Designing a nanobody against an archaeal 5-formyltetrahydrofolate cyclo-ligase

Target sequence: MKPKLRKKILELRRKFNKKDLSLKNKKISENIEGFDIFARSKTILFYVSFENEVRTHNLIKDSLKKKKTVIVPFLENKEICLSELKDFDELEHNKFGILEPKRECLKDFEIGNIDLIIVPGVVFDMKGHRIGFGMGCYDKLLMQSDATKIGLCYEFQILDKIPEEAHDVPVDFIVTEKRILKTGLGQD

Starting nanobody, numbered sequentially along the chain: QVQLQESGGGLVQPGGSLRLSCAASGSISRFNVMGWYRQTPGNQRELVATIYPLGEIEYADSLKGRFTISRENAENTVYLQMNSLKPEDTAIYYCKYTRVPHLGLGDDYWGQGTQVTVSS

Co-folded model of the target and the binder:
């Protein structure tokens, strides 16, 4: 079920042209930057967008300008690690083509000190459950944090309901080009 | 789903050459890691060669110089040219495909394997 849904949504996302995605990303940026929970957060973990993911590069740059503490992930020994980012130019492409902090710029950061996590996904549902790219790496990270969790996606990536698993950690909000959706309550 | 179709295996005499190919189809990402692994009975699969999305290549140290990996992106096909084959190269050779969606972490897909036998 989950691999089938992932495939369908990835194929659909791939079919949008650059102009359409650019317009959607502009509206998503406006929606999230106007969201009071995002605006008042001081320490934010961003994914650094890759390919046709909802773009985070300008959100990161704007957050740095506003003197927020920006945290980004990097891989070490096949595990997600966190680093504070002081300047967008500290990022470089790794061998996979994904932007990560340069080795000399790494500044380890503890997950417990993060206010807000911007969460990627392929599919989200109305309860805040998500289907990612596999391997469950974001779920492991999210389980370690009490931070508010905001999923970014295009509206077509939202379904009414997706299959749930016991280890899934739902997001608290979803932001699309069309709306800000409040999902589950009482994330203890 | 990604499907992998391997070909090119078979029986060869010592000192000979074989060219393996692996064609990927289905939900193919433009950014993927493809490679070859091999396995002898009772042992774990070991790396032979990997090619990364930006062109970096990784070989097992003991095989460098005899084996060459290459990629044809228009056909989503990876090749393994194996030269100067030895009996110890006898193994099942598996193609591996890894989708690179975020942080380089993604789903792995394996072919069914193709037998390479180097006669003694």
């Amino acid at each position: 079920m989950k691999p089938k849904l992932r495939k369908k949504i990835l194929e659909l996302r791939r079919k949008f042209n650059k102009k359409d995605l650019s317009l959607k990303n502009k509206k998503i940026s406006e929606n999230i930057e106007g969201f009071d929970i995002f605006a008042r957060s001081k320490t934010i973990l961003f994914y650094v967008s890759f390919e046709n993911e909802v773009r985070t590069h300008n959100l990161i740059k704007d957050s740095l300008k506003k003197k927020k503490t920006v945290i980004v992930p990097f891989l070490e020994n096949k595990e997600i690690c966190l680093s504070e980012l002081k300047d967008f130019d500290e990022l470089e492409h790794n061998k996979f083509g994904i932007l990560e902090p340069k080795r000399e710029c790494l500044k380890d950061f503890e997950i417990g000190n993060i206010d807000l996590i911007i969460v990627p996904g392929v599919v989200f549902d109305m309860k805040g459950h998500r289907i990612g790219f596999g391997m469950g790496c974001y779920d492991k990270l999210l389980m370690q944090s009490d931070a508010t969790k905001i999923g970014l996606c295009y509206e077509f990536q939202i379904l009414d309901k997706i299959p749930e698993e016991a280890h899934d950690v739902p997001v608290d909000f979803i932001v699309t080009e069309k709306r800000i959706l409040k999902t589950g309550l009482g994330q203890d | 789903q990604v499907q992998l179709q391997e070909s090119g295996g078979g029986l060869v005499q010592p000192g000979g050459s074989l060219r393996l190919s692996c064609a990927a189809s289905g939900s193919i990402s433009r950014f993927n890691v493809m490679g070859w692994y091999r396995q002898t009975p009772g042992n774990q699969r070991e790396l032979v060669a990997t090619i990364y999305p930006l062109g970096e290549i990784e070989y097992a140290d003991s095989l460098k110089g005899r084996f060459t990996i290459s990629r044809e992106n228009a056909e989503n096909t990876v090749y393994l040219q194996m030269n100067s084959l030895k009996p110890e190269d006898t193994a099942i050779y598996y193609c591996k495909y890894t989708r690179v969606p975020h942080l380089g972490l993604g789903d792995d897909y394996w072919g069914q394997g193709t037998q390479v036998t180097v006669s003694s």

All structures here are computed, and every change in binding is a prediction rather than a measurement.

1. What does leucine do in place of Val100, a CDR3 residue that rests against the target's Phe96 and Ile98? The design is predicted to bind worse than the starting nanobody, which remains the current lead. No reliable binding geometry emerges, but leucine is longer and branches farther from the backbone, so it may fit this hydrophobic patch less well.

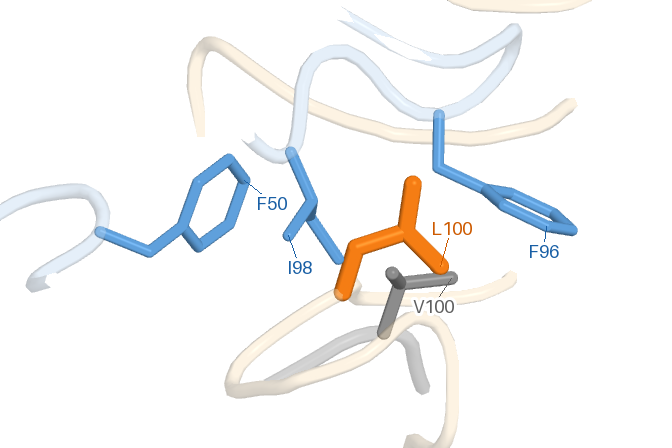
Leucine in place of Val100 near the target's Phe50, Phe96 and Ile98, with the old side chain gray, the new one orange and target residues blue. These views use one predicted model apiece and draw its polar contacts as dashes; the text counts only contacts that most of the models share.

2. How does asparagine fare in place of Val100, beside the same target residues? It comes out behind in the prediction, with its placement uncertain. A polar amide is probably a poor partner for these nonpolar side chains. Taken with leucine, this suggests that both shape and hydrophobicity matter here.

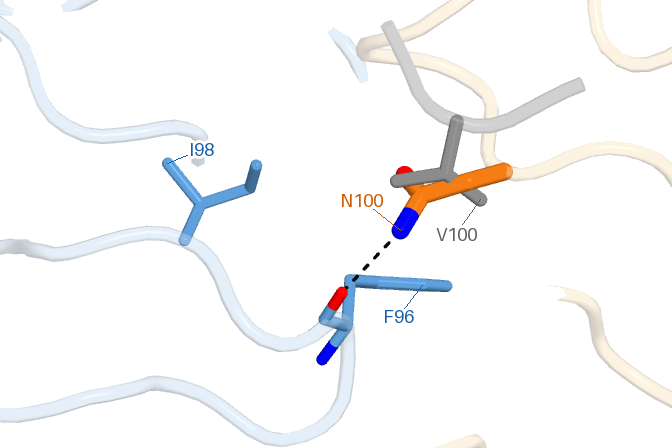
Asparagine in place of Val100, with the target's Phe96 and Ile98.

3. What happens with valine in place of Leu54, which lies against the target's Gly97 from CDR2? Predicted binding is essentially unchanged, and leucine stays. Valine touches the target's Lys95 instead, apparently trading one modest contact for another.

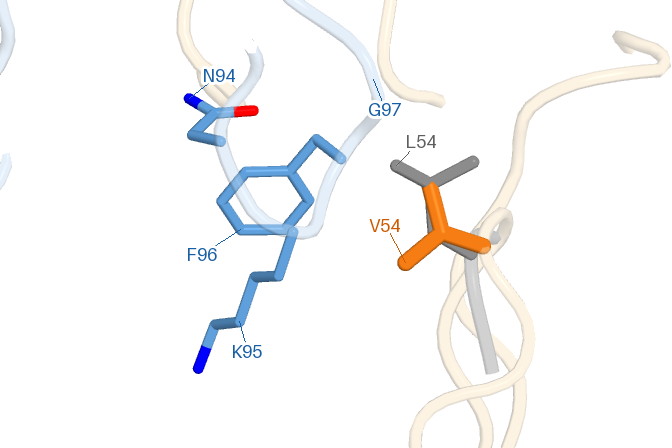
Valine in place of Leu54, beside target residues Asn94 to Gly97.

4. And what of methionine in place of Leu54, again next to the target's Gly97? This design is favored by the calculation and becomes the current lead. Met54 lies against both Lys95 and Gly97 of the target and forms a backbone-to-backbone hydrogen bond with Lys95. Its flexible, unbranched chain may let the two loops settle together. Elsewhere, the binder's Ser29 gains a hydrogen bond to target Glu51 and its Val100 reaches target Phe50, while its Tyr52 loses a hydrogen bond to Lys95.

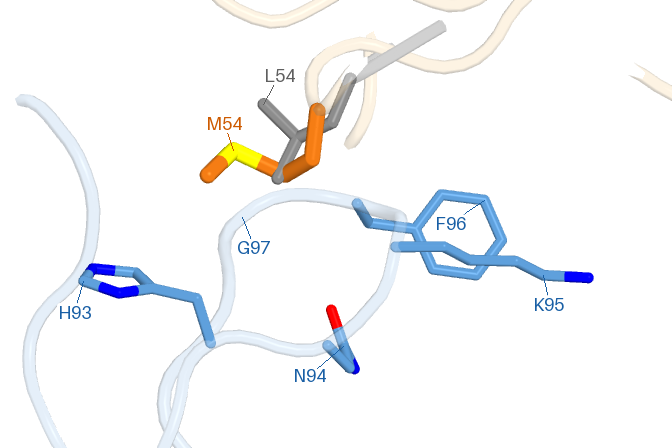
Methionine in place of Leu54, beside target residues His93 to Gly97.

5. What follows from glutamine in place of Ser27, a CDR1 residue that hydrogen-bonds to the target's Glu11 in the current lead? The two designs come out about level in the prediction, so serine is kept. Glutamine leans on the target's Lys7 instead, and the binder's Tyr52 regains its hydrogen bond to target Lys95. The bond to Glu11 seems dispensable.

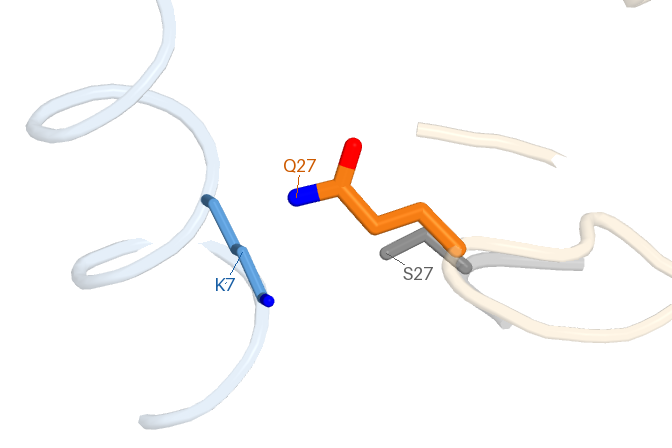
Glutamine in place of Ser27 near the target's Lys7, with the old binder laid onto the new pose.

6. What is the effect of glutamine in place of Arg30, which only grazes the target's Glu51 from CDR1? The calculation has no real preference, and arginine stays. Gln30 makes a backbone hydrogen bond to Glu51, but the binder's Ser29 loses its bond to that residue, so the changes may cancel.

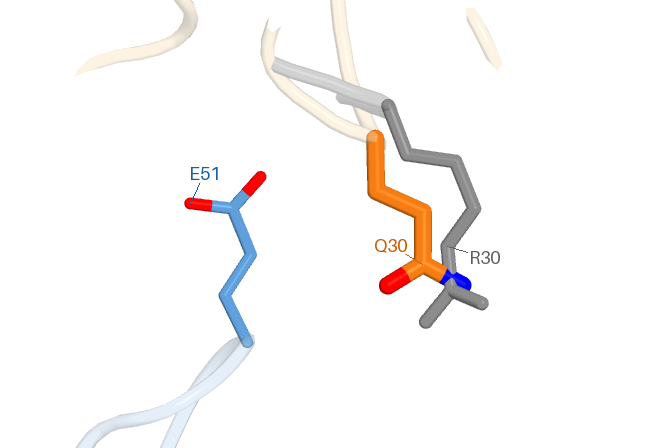
Glutamine in place of Arg30, with the target's Glu51.

7. What about asparagine in place of Ser29, glutamate in place of Tyr52 and phenylalanine in place of Leu105 together? On the target, Ser29 hydrogen-bonds to Glu51, Tyr52 lies against Lys95 and Phe96, and Leu105 in CDR3 touches Gly134. The design falls far behind in the prediction, with no trustworthy pose. Exchanging an aromatic ring for a charge beside Phe96 could be costly, but no single replacement can be blamed.

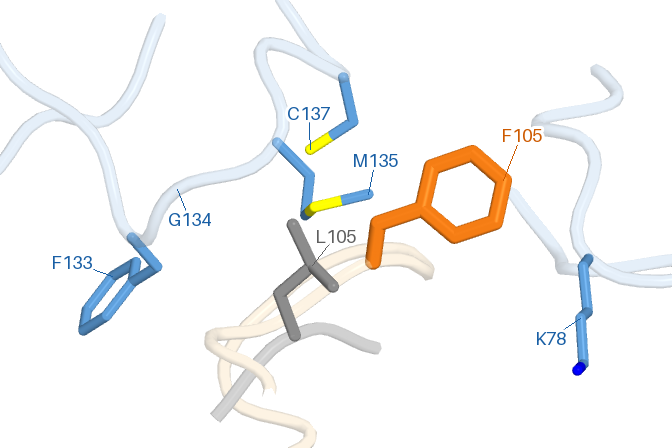
Phenylalanine in place of Leu105, with the target's Lys78, Phe133, Gly134, Met135 and Cys137.

8. How does the CDR2 loop respond to isoleucine in place of Pro53, which sits against the target's Phe96? The design is strongly disfavored by the calculation, and its position on the target is unresolved. A bulky, branched side chain may crowd the close approach between the loops.

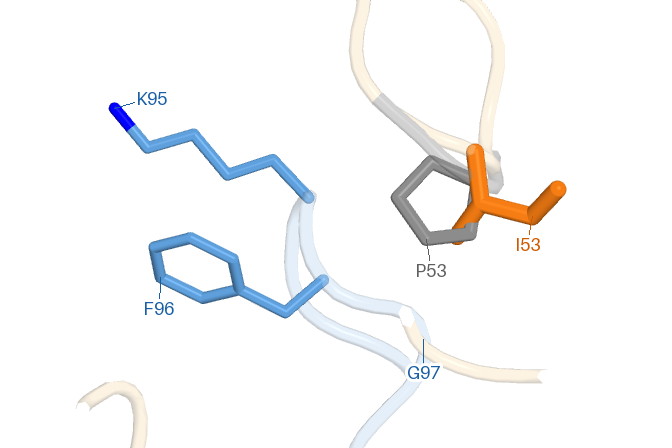
Isoleucine in place of Pro53, with the target's Lys95, Phe96 and Gly97.

9. What comes of combining proline in place of Ser27, leucine in place of Glu56 and arginine in place of Leu105? The old residues meet the target's Glu11, Lys95 and Gly134, respectively. This design is predicted to bind much worse, and no dependable complex is found. Proline restricts the backbone and the other replacements both make the binder more positive, but their effects cannot be separated.

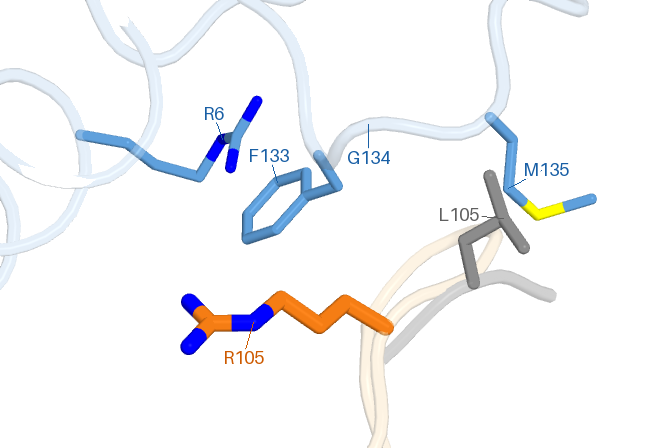
Arginine in place of Leu105, with the target's Arg6, Phe133, Gly134 and Met135.

10. What does arginine do in place of Met54, which touches the target's Lys95 and Gly97 and bonds to the Lys95 backbone? It comes out behind in the prediction, without a settled pose. A positive charge beside that lysine may be unwelcome where leucine, valine and methionine all fit.

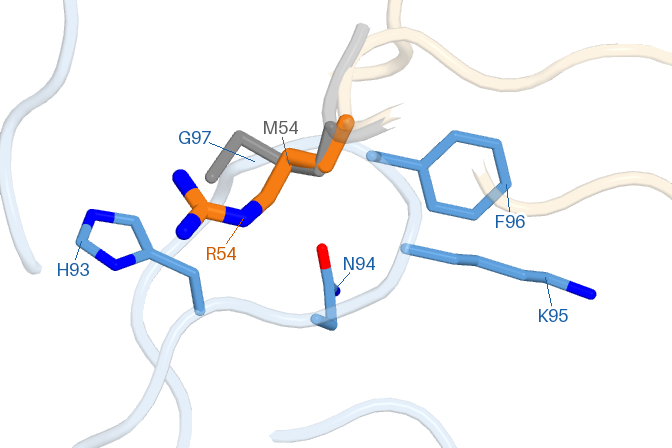
Arginine in place of Met54, beside target residues His93 to Gly97.

11. How does a design fare with tyrosine in place of Glu56 and serine in place of Leu105, residues that touch the target's Lys95 and Gly134, respectively? It is disfavored by the calculation, and its contacts cannot be read reliably. Losing the negative charge near Lys95, the hydrophobic leucine or both could be responsible.

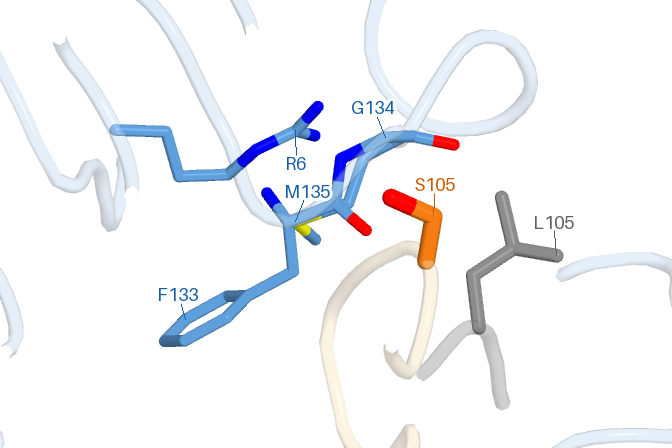
Serine in place of Leu105 near the target's Arg6, Phe133, Gly134 and Met135, with the variant laid onto the earlier design's pose.

12. What happens with tyrosine in place of Arg30, which has only a glancing contact with the target's Glu51? The design is predicted to bind worse, and its docking is uncertain. So slight an original contact does not explain the loss, though a rigid ring may suit this spot less than a flexible chain.

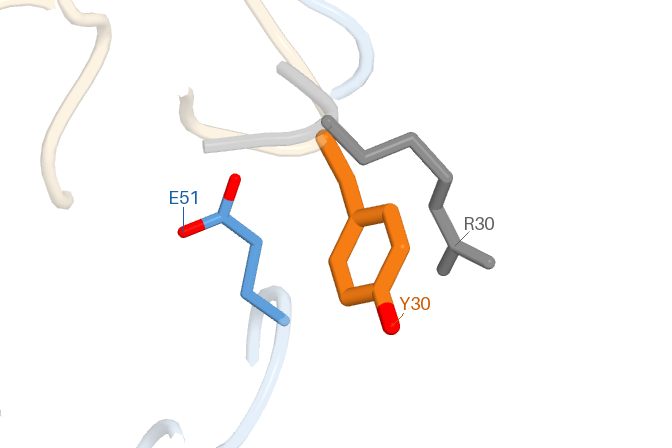
Tyrosine in place of Arg30, with the target's Glu51.

13. And glutamate in place of Arg30, reversing the charge near the target's Glu51? The prediction hardly moves, and the current lead stands. Glu30 makes a backbone hydrogen bond to Glu51, while the binder loses the bond from Ser29 to that residue and a salt bridge from its Glu58 to target Lys95. With arginine, glutamine and glutamate about equal, charge seems to matter little here.

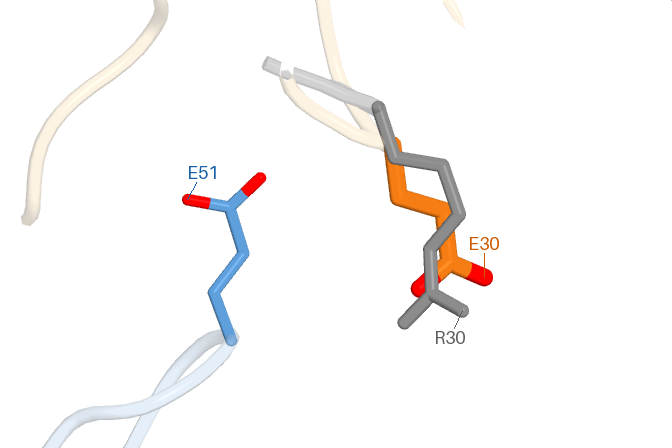
Glutamate in place of Arg30, with the target's Glu51.

14. What results from threonine in place of Leu103 along with lysine in place of Leu105? In the current lead, Leu103 nestles among the target's Leu75, Ile80 and Tyr138, and Leu105 touches its Gly134. The pair is disfavored by the calculation and yields no convincing pose. Both replacements make CDR3 more polar against a largely hydrophobic surface, so either may contribute.

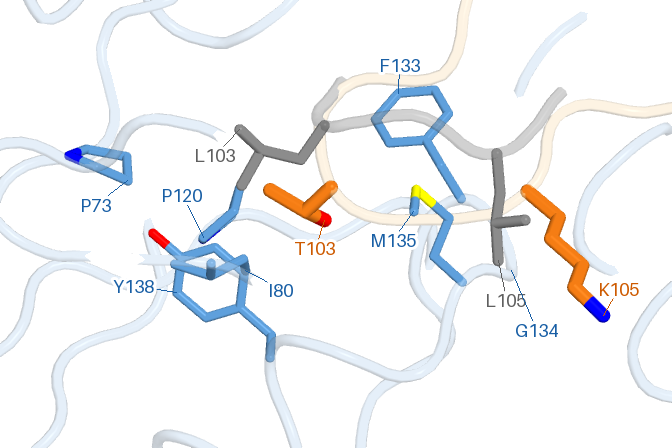
Threonine in place of Leu103 and lysine in place of Leu105, with target residues including Pro73, Ile80, Gly134 and Tyr138.

15. What is the effect of lysine in place of Asp107, a CDR3 residue that just brushes the target's Lys7? The design comes out behind in the prediction, with no clear placement. The new positive charge may be repelled by the target helix carrying Arg6 and Lys7.

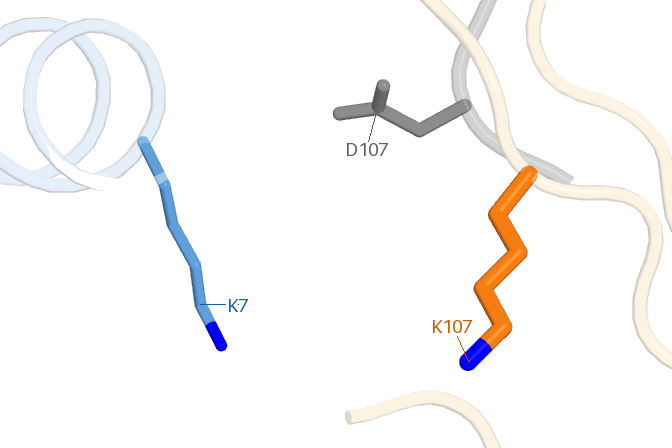
Lysine in place of Asp107, with the target's Lys7.

16. What about threonine in place of Phe31 together with isoleucine in place of Pro101? Phe31 in CDR1 lies against the target's Phe50 and Glu51, while Pro101 in CDR3 scarcely reaches its Ile98. The design is predicted to bind better and becomes the current lead. Thr31 keeps the Phe50 contact and hydrogen-bonds to Glu51 through backbone and side chain, and Ile101 meets the target's Leu10 and Phe133. The binder's His102 now reaches target Pro120, and its Leu105 reaches Leu75 and Cys137. The links from binder Ser29, Glu58 and Leu103 to target Glu51, Lys95 and Tyr138, respectively, are lost. Either the new hydrogen bonds or the added hydrophobic contact could account for the gain.

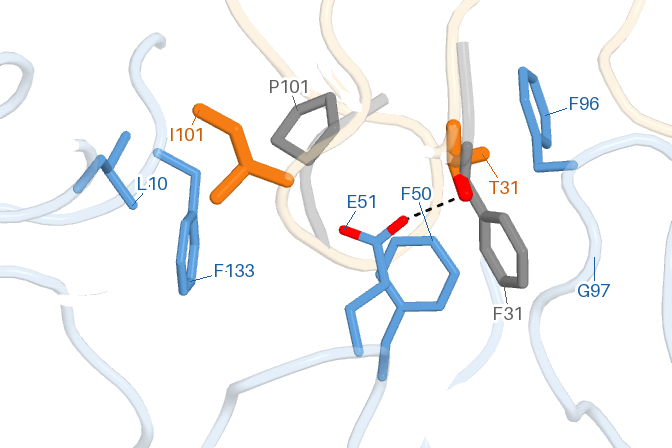
Threonine in place of Phe31 and isoleucine in place of Pro101, with target residues including Leu10, Phe50, Glu51 and Phe133.

17. What follows from phenylalanine in place of Thr31, alanine in place of Pro53 and tyrosine in place of Asp107? In the current lead, Thr31 meets the target's Phe50 and Glu51, Pro53 touches its Phe96, and Asp107 forms a salt bridge with its Arg6. The combination comes out ahead in the prediction and is carried forward. The restored Phe31 covers Phe50, Glu51 and Gly97. Ala53 keeps the Phe96 contact and adds a backbone-to-backbone hydrogen bond with Lys95, plausibly because alanine has the amide hydrogen that proline lacks, without isoleucine's bulk. Tyr107 gives up the salt bridge and hydrogen-bonds to the backbone of target Phe133. The binder's Ser29 and Val100 regain target Glu51 and Ile98, while its Ile101 loses Leu10. The credit cannot be divided among the replacements.

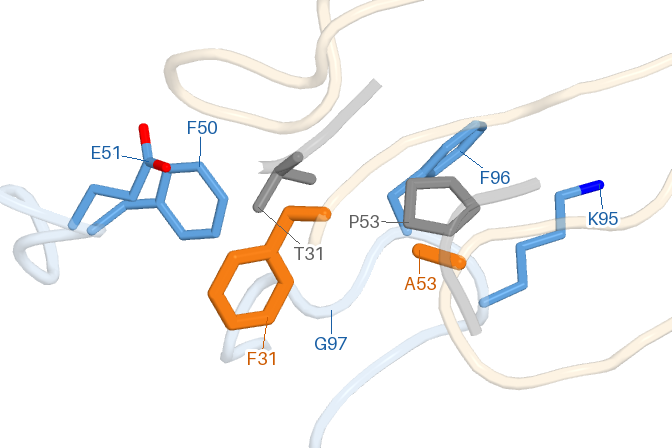
Phenylalanine in place of Thr31 and alanine in place of Pro53, with the target's Phe50, Glu51, Lys95, Phe96 and Gly97.

18. What does valine do in place of Gly104, a CDR3 residue in faint contact with the target's Phe96 and Ile98? The calculation disfavors it heavily, so glycine stays. Valine touches the target's Met135, but the binder's Leu105 shifts from target Leu75 to Phe96, and its Tyr107 loses the bond to Phe133. The loop probably needs glycine's small size or backbone freedom to position its neighbors.

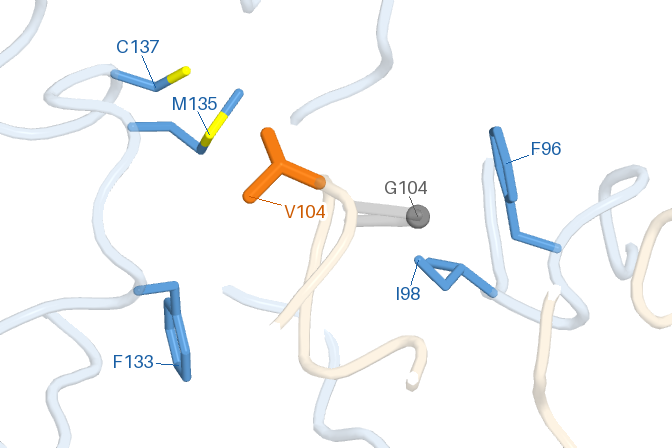
Valine in place of Gly104, with the target's Phe96, Ile98, Phe133, Met135 and Cys137.

The best overall is design 17, which has a confidently modelled interface and is predicted to bind far better than the starting nanobody. It carries alanine in place of Pro53, methionine in place of Leu54, isoleucine in place of Pro101 and tyrosine in place of Asp107.

Final sequence: QVQLQESGGGLVQPGGSLRLSCAASGSISRFNVMGWYRQTPGNQRELVATIYAMGEIEYADSLKGRFTISRENAENTVYLQMNSLKPEDTAIYYCKYTRVIHLGLGYDYWGQGTQVTVSS

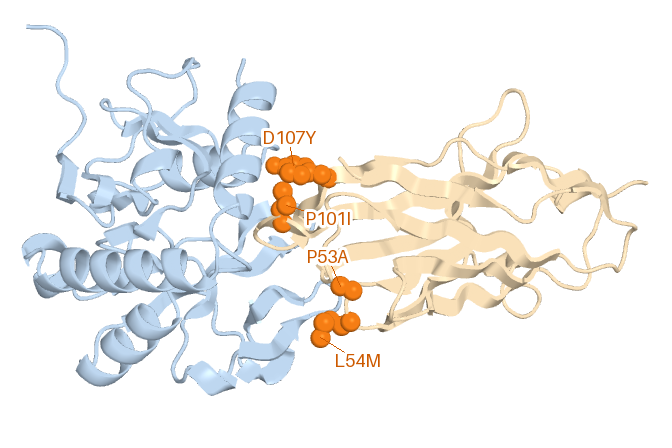
The whole final complex, with the target pale blue, the binder pale orange and side chains that differ from the start as orange spheres.

Against this target, the predictions favor a largely hydrophobic CDR3. Compact Val100 fits against the target's Phe50, Phe96 and Ile98, and Ile101 against its Phe133. Leu103 and Leu105 cover target Pro73, Leu75, Ile80, Met135 and Cys137, with Gly104 between them. Polar anchors come from His102, bonded to target Glu53, and Tyr107, bonded to the Phe133 backbone.

Along the target's Lys95 to Gly97 stretch, they favor aromatic Tyr52, a small residue at 53 and flexible, nonpolar methionine at 54, the last two making backbone hydrogen bonds to Lys95. The binder's Phe31 covers target Phe50, while its Ser29 and Arg99 pair with Glu51. Only Met54 shows a predicted gain on its own, so the other retained replacements are supported as combinations.

The calculations argue against branched bulk at binder positions 53 and 104, leucine or asparagine at 100, tyrosine at 30, and positive charge at 54 or 107. Every design that replaces Leu105 also comes out behind, though always with other changes present.